Mutating a minibinder against a cyanobacterial ferredoxin

The target is ferredoxin from Phormidium ambiguum IAM M-71: MSTKTVLVCQSKACRKLGAAKVLAVFLAHSVPEVTVIGSTCLGQCGNGPMVLIEPEHIWYDRVNPDEVPAVIERHLKNDKPVLTMLYAKFHPKLK

The starting binder is a 91-residue helical miniprotein: PISEEDAKEYLMLARIVLHRYVNGIPTEEEAKEMLRIDLEDIIGGIKITEEDIEEVFKTLLDMYRRGASKEEMLKAAKKVINKILERKLNS

The site combines a helical stretch of the target, from Glu67 to Arg74, with a nearby loop (Asp61 to Asn64) and the segment from Lys80 to Met85. The binder lays its first helix across this surface, using Glu9, Met12, Leu13, Ile16, Val17 and Arg20, while Ile25 in the following loop and Met34 and Asp41 in helix 2 add further contacts.

All structures and binding changes here are computed, not measured, and reflect how a predictive model rates each variant's interface. Every mutation is in the binder, and each mutant is built on and compared with the current lead, initially the starting design.

1. The pair p.His19Arg and p.Thr49Ser is predicted to be neutral. In helix 1, His19 only grazes target Asn64, whereas the longer, positively charged arginine packs against it and forms a salt bridge with target Glu67. Exposed salt bridges often yield little because water competes for both charges, which may apply here. Loop position 49 makes no lasting contact, and the starting design remains the lead.

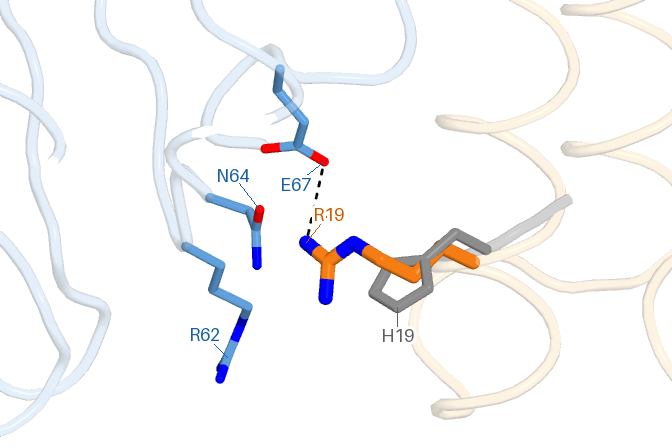
The p.His19Arg site near target Arg62, Asn64 and Glu67, with the old side chain in gray, the new one in orange and target residues in blue. Dashes in these pictures mark polar contacts in a single prediction; only those that persist from model to model count as bonds in the text.

2. With p.Leu13Lys, p.Ile16Leu and p.Glu30Gln, the modelled interface deteriorates sharply, and the binder can no longer be placed reliably. In the lead, Leu13 rests on target Arg74, and Ile16 on target Glu67, Thr84 and Met85. Lysine would bring a positive charge next to that arginine, while leucine branches differently from isoleucine and may fit poorly. Glu30 in helix 2 only brushes target Lys93, making it a less likely cause. The mutant is dropped.

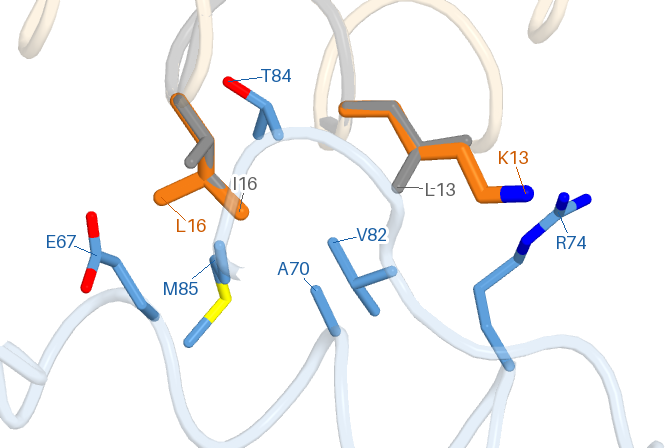
Mutations p.Ile16Leu and p.Leu13Lys laid onto the lead's pose, with target Glu67, Arg74, Thr84 and Met85.

3. A mutant carrying p.Ile16Val, p.His19Arg and p.Tyr21Phe outperforms the lead in silico. Val16 keeps isoleucine's target partners with one carbon fewer, Arg19 again pairs with target Glu67, and position 21 stays off the target. Binder Met12 also gains contact with target Glu73, so the smaller valine may let helix 1 settle differently. Since Arg19 brought no gain in mutant 1, the benefit probably depends on one of the other mutations or on the combination. All three are carried forward.

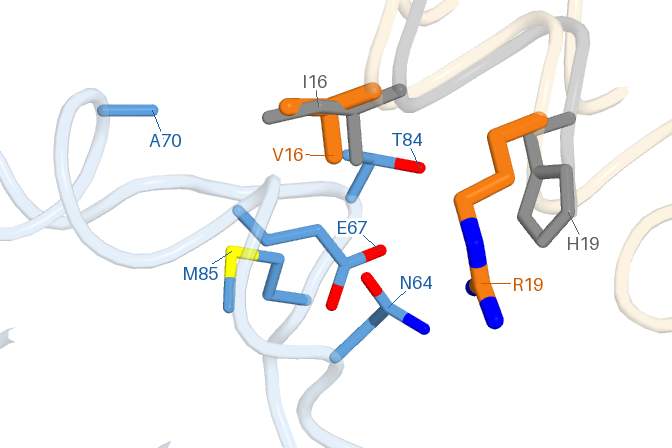
Mutations p.Ile16Val and p.His19Arg beside target Asn64, Glu67, Thr84 and Met85.

4. Combining p.Arg19Tyr, p.Ile25Ser and p.Met34Phe leaves the ranking essentially unchanged. Tyr19 gives up the salt bridge but hydrogen-bonds to target Asn64 and packs on both it and Glu67. The small Ser25 loses isoleucine's contact with target Arg62, while Phe34 covers target Leu83 and Thr84 as methionine does in the lead. These positions appear to have some latitude, although gains and losses could be cancelling. The current lead stays.

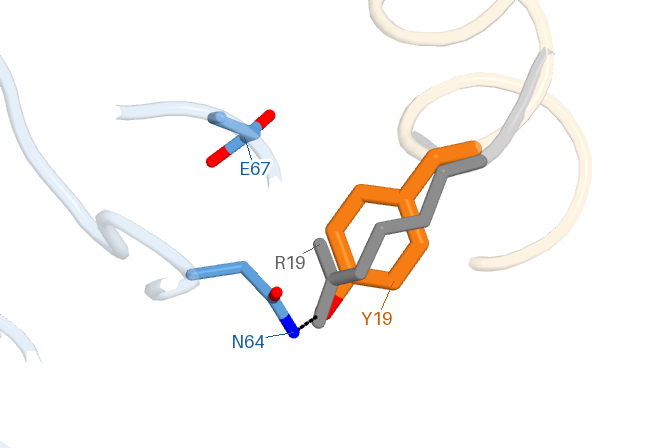
Mutation p.Arg19Tyr next to target Asn64 and Glu67.

5. Together, p.Leu13Phe, p.Val16Leu and p.Ile37Ser are predicted to impair binding severely, leaving no dependable docked arrangement. Phenylalanine puts a rigid ring where Leu13 meets target Arg74, and leucine enlarges the side chain facing target Glu67, Thr84 and Met85. Ser37 replaces a hydrophobic helix 2 residue that skims target Leu83. Crowding beneath helix 1 is plausible, but as in mutant 2, positions 13 and 16 change together and cannot be judged separately. None is kept.

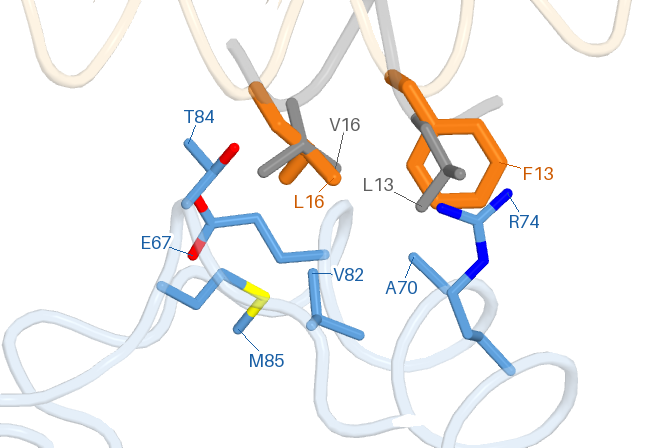
Mutations p.Val16Leu and p.Leu13Phe with target Glu67, Arg74, Thr84 and Met85.

6. The mutant with p.Arg20Lys and p.Asp41Glu ranks far lower, and its position on the target becomes uncertain. In the lead, Arg20 hydrogen-bonds to the backbone of target Asp61 and Arg62, forms salt bridges with Asp61 and Glu67, and packs on Met85. Lysine keeps the charge but lacks the flat guanidinium group that donates hydrogen bonds in several directions. Glutamate lengthens the side chain with which Asp41 pairs with target Arg74 and Lys80. Charge alone seems insufficient at one or both positions, and the pair is discarded.

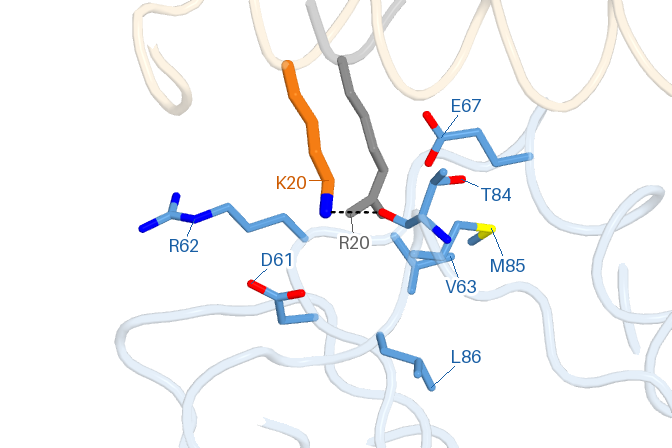
Mutation p.Arg20Lys among target Asp61, Arg62, Glu67 and Met85.

7. Introducing p.Pro26Leu and p.Met34Leu is predicted to improve binding. Leu34 packs on the same target Leu83 and Thr84 as methionine, and its less flexible side chain may suit that patch better. In the loop, Leu26 lightly touches target Thr84, where proline had no steady contact, and losing the proline ring also frees the backbone. Either effect could contribute, and both mutations enter the current lead.

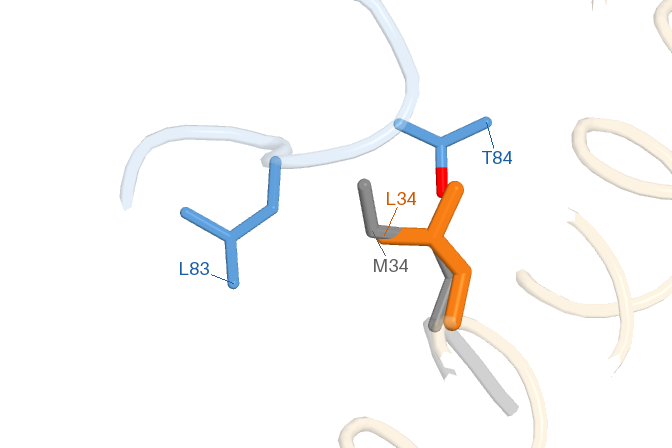
Mutation p.Met34Leu against target Leu83 and Thr84.

8. Mutations p.Arg20Gln and p.Leu34Gln are predicted to be strongly deleterious, with no trustworthy binding mode remaining. Glutamine can donate hydrogen bonds, but it is shorter than Arg20 and has no charge to offer target Asp61 and Glu67. At position 34 it sets a polar amide against target Leu83, where methionine, phenylalanine and leucine have all been accommodated. Both changes offer a reasonable explanation, and neither is retained.

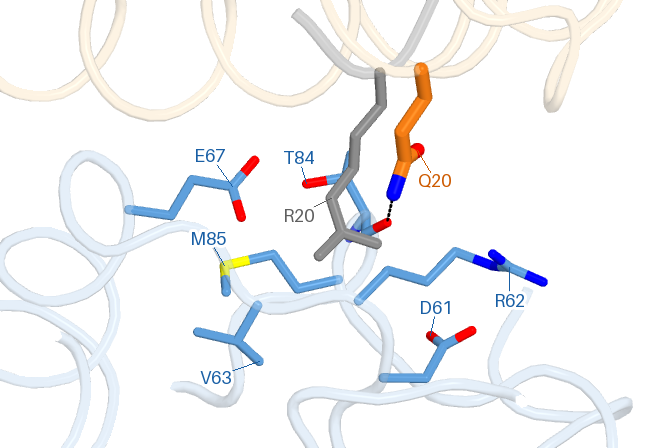
Mutation p.Arg20Gln with target Asp61, Arg62, Glu67 and Met85.

9. The set p.Pro1Ser, p.Lys8Arg and p.Lys58Arg performs on a par with the lead in silico. These residues lie at the N-terminus, in helix 1 and in helix 3, and none engages the target steadily before or after. The lysine replacements also preserve charge, so little changes from the target's side. The lead is unchanged.

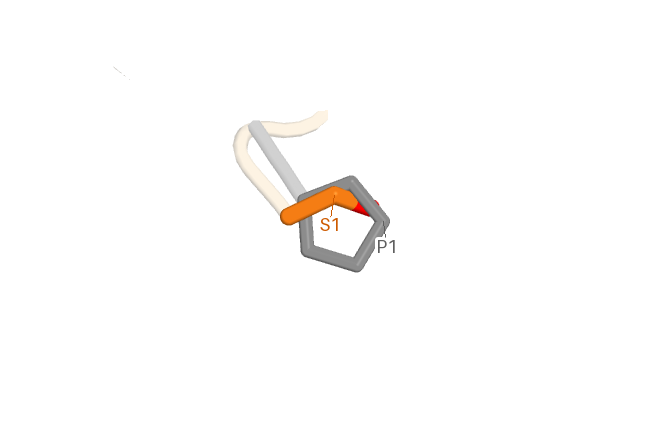
Mutation p.Pro1Ser, with no target residue close enough to be drawn.

10. With p.Ile42Val and p.Lys79Arg, the modelled interface holds level. Position 42 in helix 2 makes only glancing contact with target Arg74 as either residue, and position 79 in helix 4 has no lasting contact. The same isoleucine-to-valine trim accompanied a gain at the central position 16, but it seems to matter little at the rim. Neither mutation is adopted.

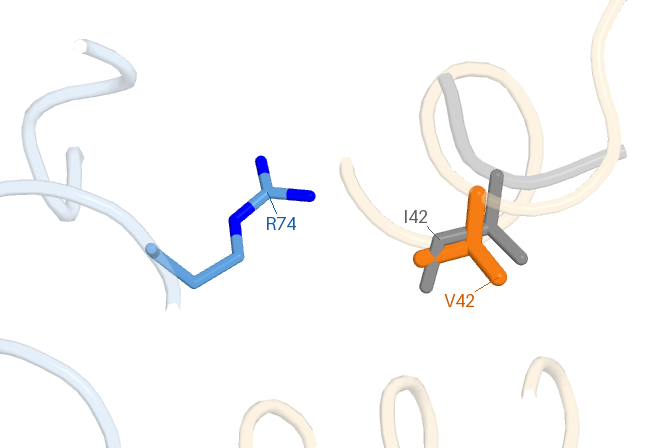
Mutation p.Ile42Val near target Arg74.

11. Bringing together p.Met12Phe, p.Ile25Arg and p.Leu34Val gives a mutant that underperforms heavily in silico and has no reliable placement. The lead's flexible Met12 lies along target Pro69, Ala70 and Glu73, a surface that a stiff ring may follow poorly. Arg25 would put a like charge beside target Arg62. Valine is shorter than leucine and less suited to helices, so it could weaken packing on target Leu83 and Thr84. The causes cannot be separated, and the mutant is set aside.

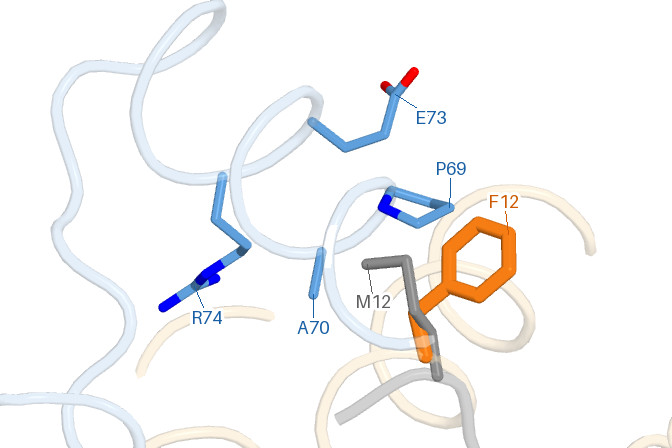
Mutation p.Met12Phe beside target Pro69, Ala70, Glu73 and Arg74.

12. After p.Arg19Phe and p.Glu50Asp, the design ranks lower. Phe19 still packs on target Asn64 and Glu67 but cannot form the salt bridge, and binder Met12 loses contact with target Pro69. Unlike the tyrosine of mutant 4, phenylalanine has no hydroxyl to supply a hydrogen bond instead, which suggests that this polar patch prefers a polar partner. Position 50 in helix 3 makes no steady contact. The current lead stands.

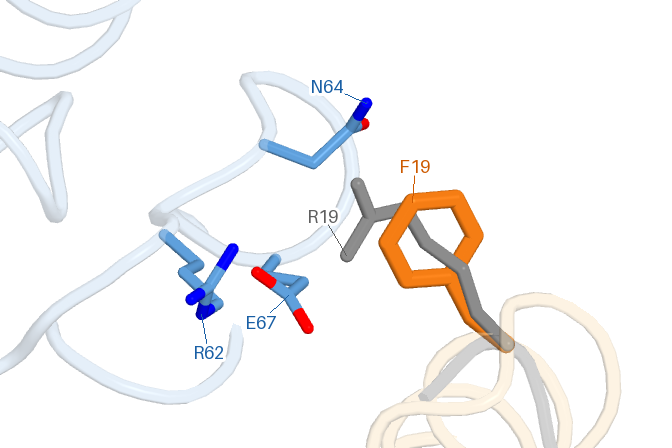
Mutation p.Arg19Phe near target Arg62, Asn64 and Glu67.

13. The pairing of p.Val17Ala with p.Asp38Val is predicted to impair binding greatly, and the complex is no longer modelled with confidence. In the lead, Val17 packs on target Thr84, and Asp38 in helix 2 just reaches the same residue. Alanine may leave a gap there, while valine replaces a charged side chain with a branched, nonpolar one. The surroundings of target Thr84 look sensitive, though an effect on the binder's own fold is also possible. Both are rejected.

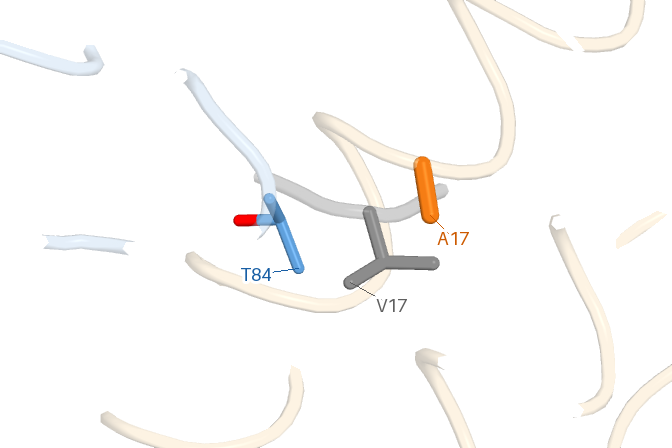
Mutation p.Val17Ala next to target Thr84.

14. Under p.Leu13Met and p.Arg20Ala, the modelled interface deteriorates drastically, again without a credible docked structure. Methionine is a mild substitute for the leucine on target Arg74, but alanine removes every group with which Arg20 holds target Asp61, Arg62, Glu67 and Met85. Given mutants 6 and 8, the loss of Arg20 is the likelier cause, although the other replacements of Leu13 also coincided with large drops. The lead keeps both residues.

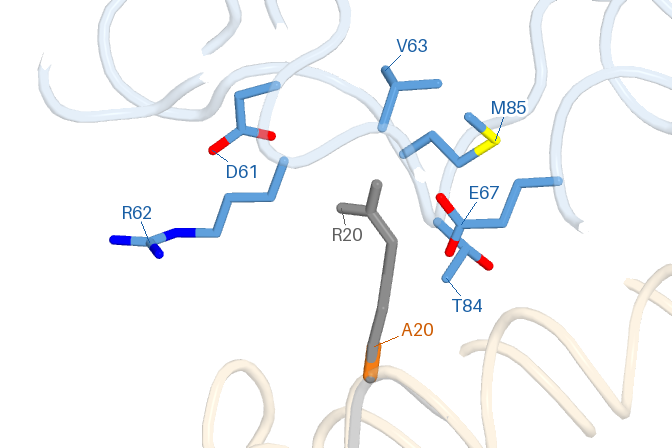
Mutation p.Arg20Ala laid onto the lead's pose, with target Asp61, Arg62, Glu67 and Met85.

15. Mutations p.Ile43Leu and p.Glu50Asp are predicted to have no appreciable effect. Neither position 43 in helix 2 nor position 50 contacts the target consistently, and neither change is kept. The result does help interpret mutant 12: since Asp50 is tolerated here, Phe19 probably caused that decline.

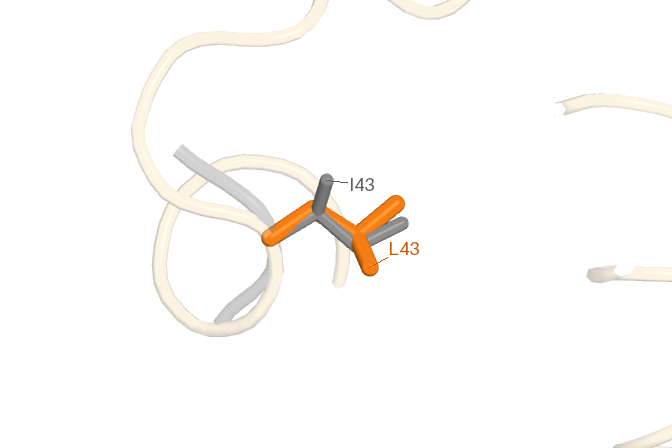
Mutation p.Ile43Leu, with no target residue within drawing range.

16. The combination of p.Asp6Asn, p.Ile25Met and p.Leu89Ala is predicted to be beneficial. Met25 packs on target Arg62 as isoleucine does, and its unbranched chain may lie more easily along the arginine. Positions 6 in helix 1 and 89 in helix 4 have no steady contact, though Asn6 removes a negative charge. With the same partners before and after, the contacts do not explain the gain. All three mutations are carried forward.

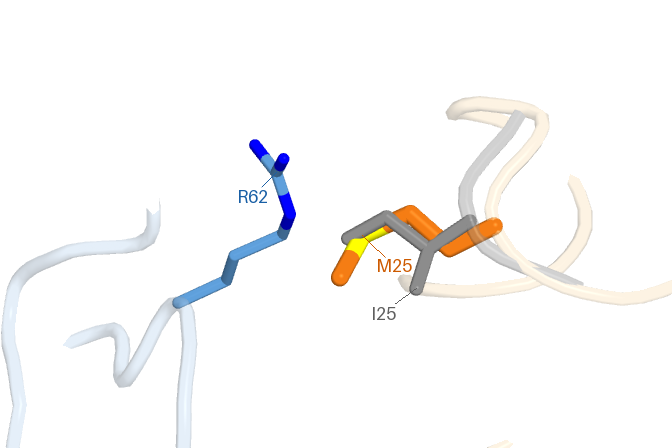
Mutation p.Ile25Met against target Arg62.

Mutant 16 is the best design overall, ranking far above the start with a confidently predicted interface. It carries p.Asp6Asn, p.Ile16Val, p.His19Arg, p.Tyr21Phe, p.Ile25Met, p.Pro26Leu, p.Met34Leu and p.Leu89Ala.

Its sequence is: PISEENAKEYLMLARVVLRRFVNGMLTEEEAKELLRIDLEDIIGGIKITEEDIEEVFKTLLDMYRRGASKEEMLKAAKKVINKILERKANS

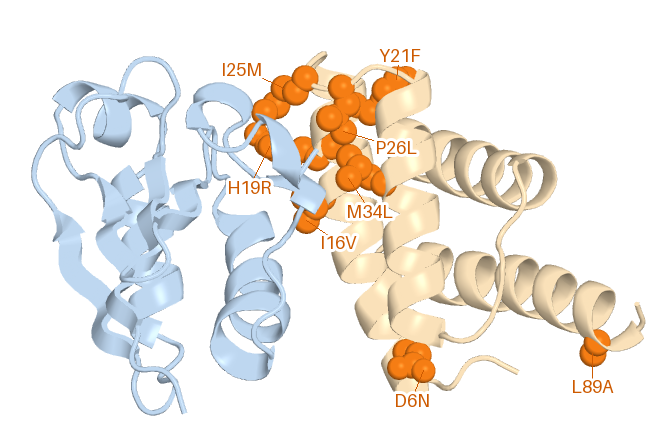
The final complex, with the target in pale blue, the binder in pale orange and side chains that differ from the start as orange spheres.

For this target, the predictions favor a binder that meets both charged parts of the site. Binder Arg20 serves target Asp61, Glu67 and the loop backbone, and every mutant lacking it falls steeply. Beside it, position 19 does best with a side chain capable of polar bonds, such as arginine or tyrosine. On the basic side, binder Glu9 pairs with target Arg74, and binder Asp41 with target Arg74 and Lys80.

Between these, the predictions favor aliphatic side chains of moderate size: Met12 on target Pro69, Ala70 and Glu73, Leu13 on target Arg74, Val16 on target Glu67, Thr84 and Met85, and Val17 on target Thr84. Leucine at position 34 suits target Leu83 and Thr84, and methionine at position 25 suits target Arg62.

Because mutations always come in groups, the cautions are inferences. The predictions argue against replacing binder Arg20 or Leu13, and against leucine at 16, phenylalanine at 12 or 19, alanine at 17, a short or polar residue at 34, and positive charges facing the target's arginines. Conservative swaps away from the interface, on their own, are expected to change little.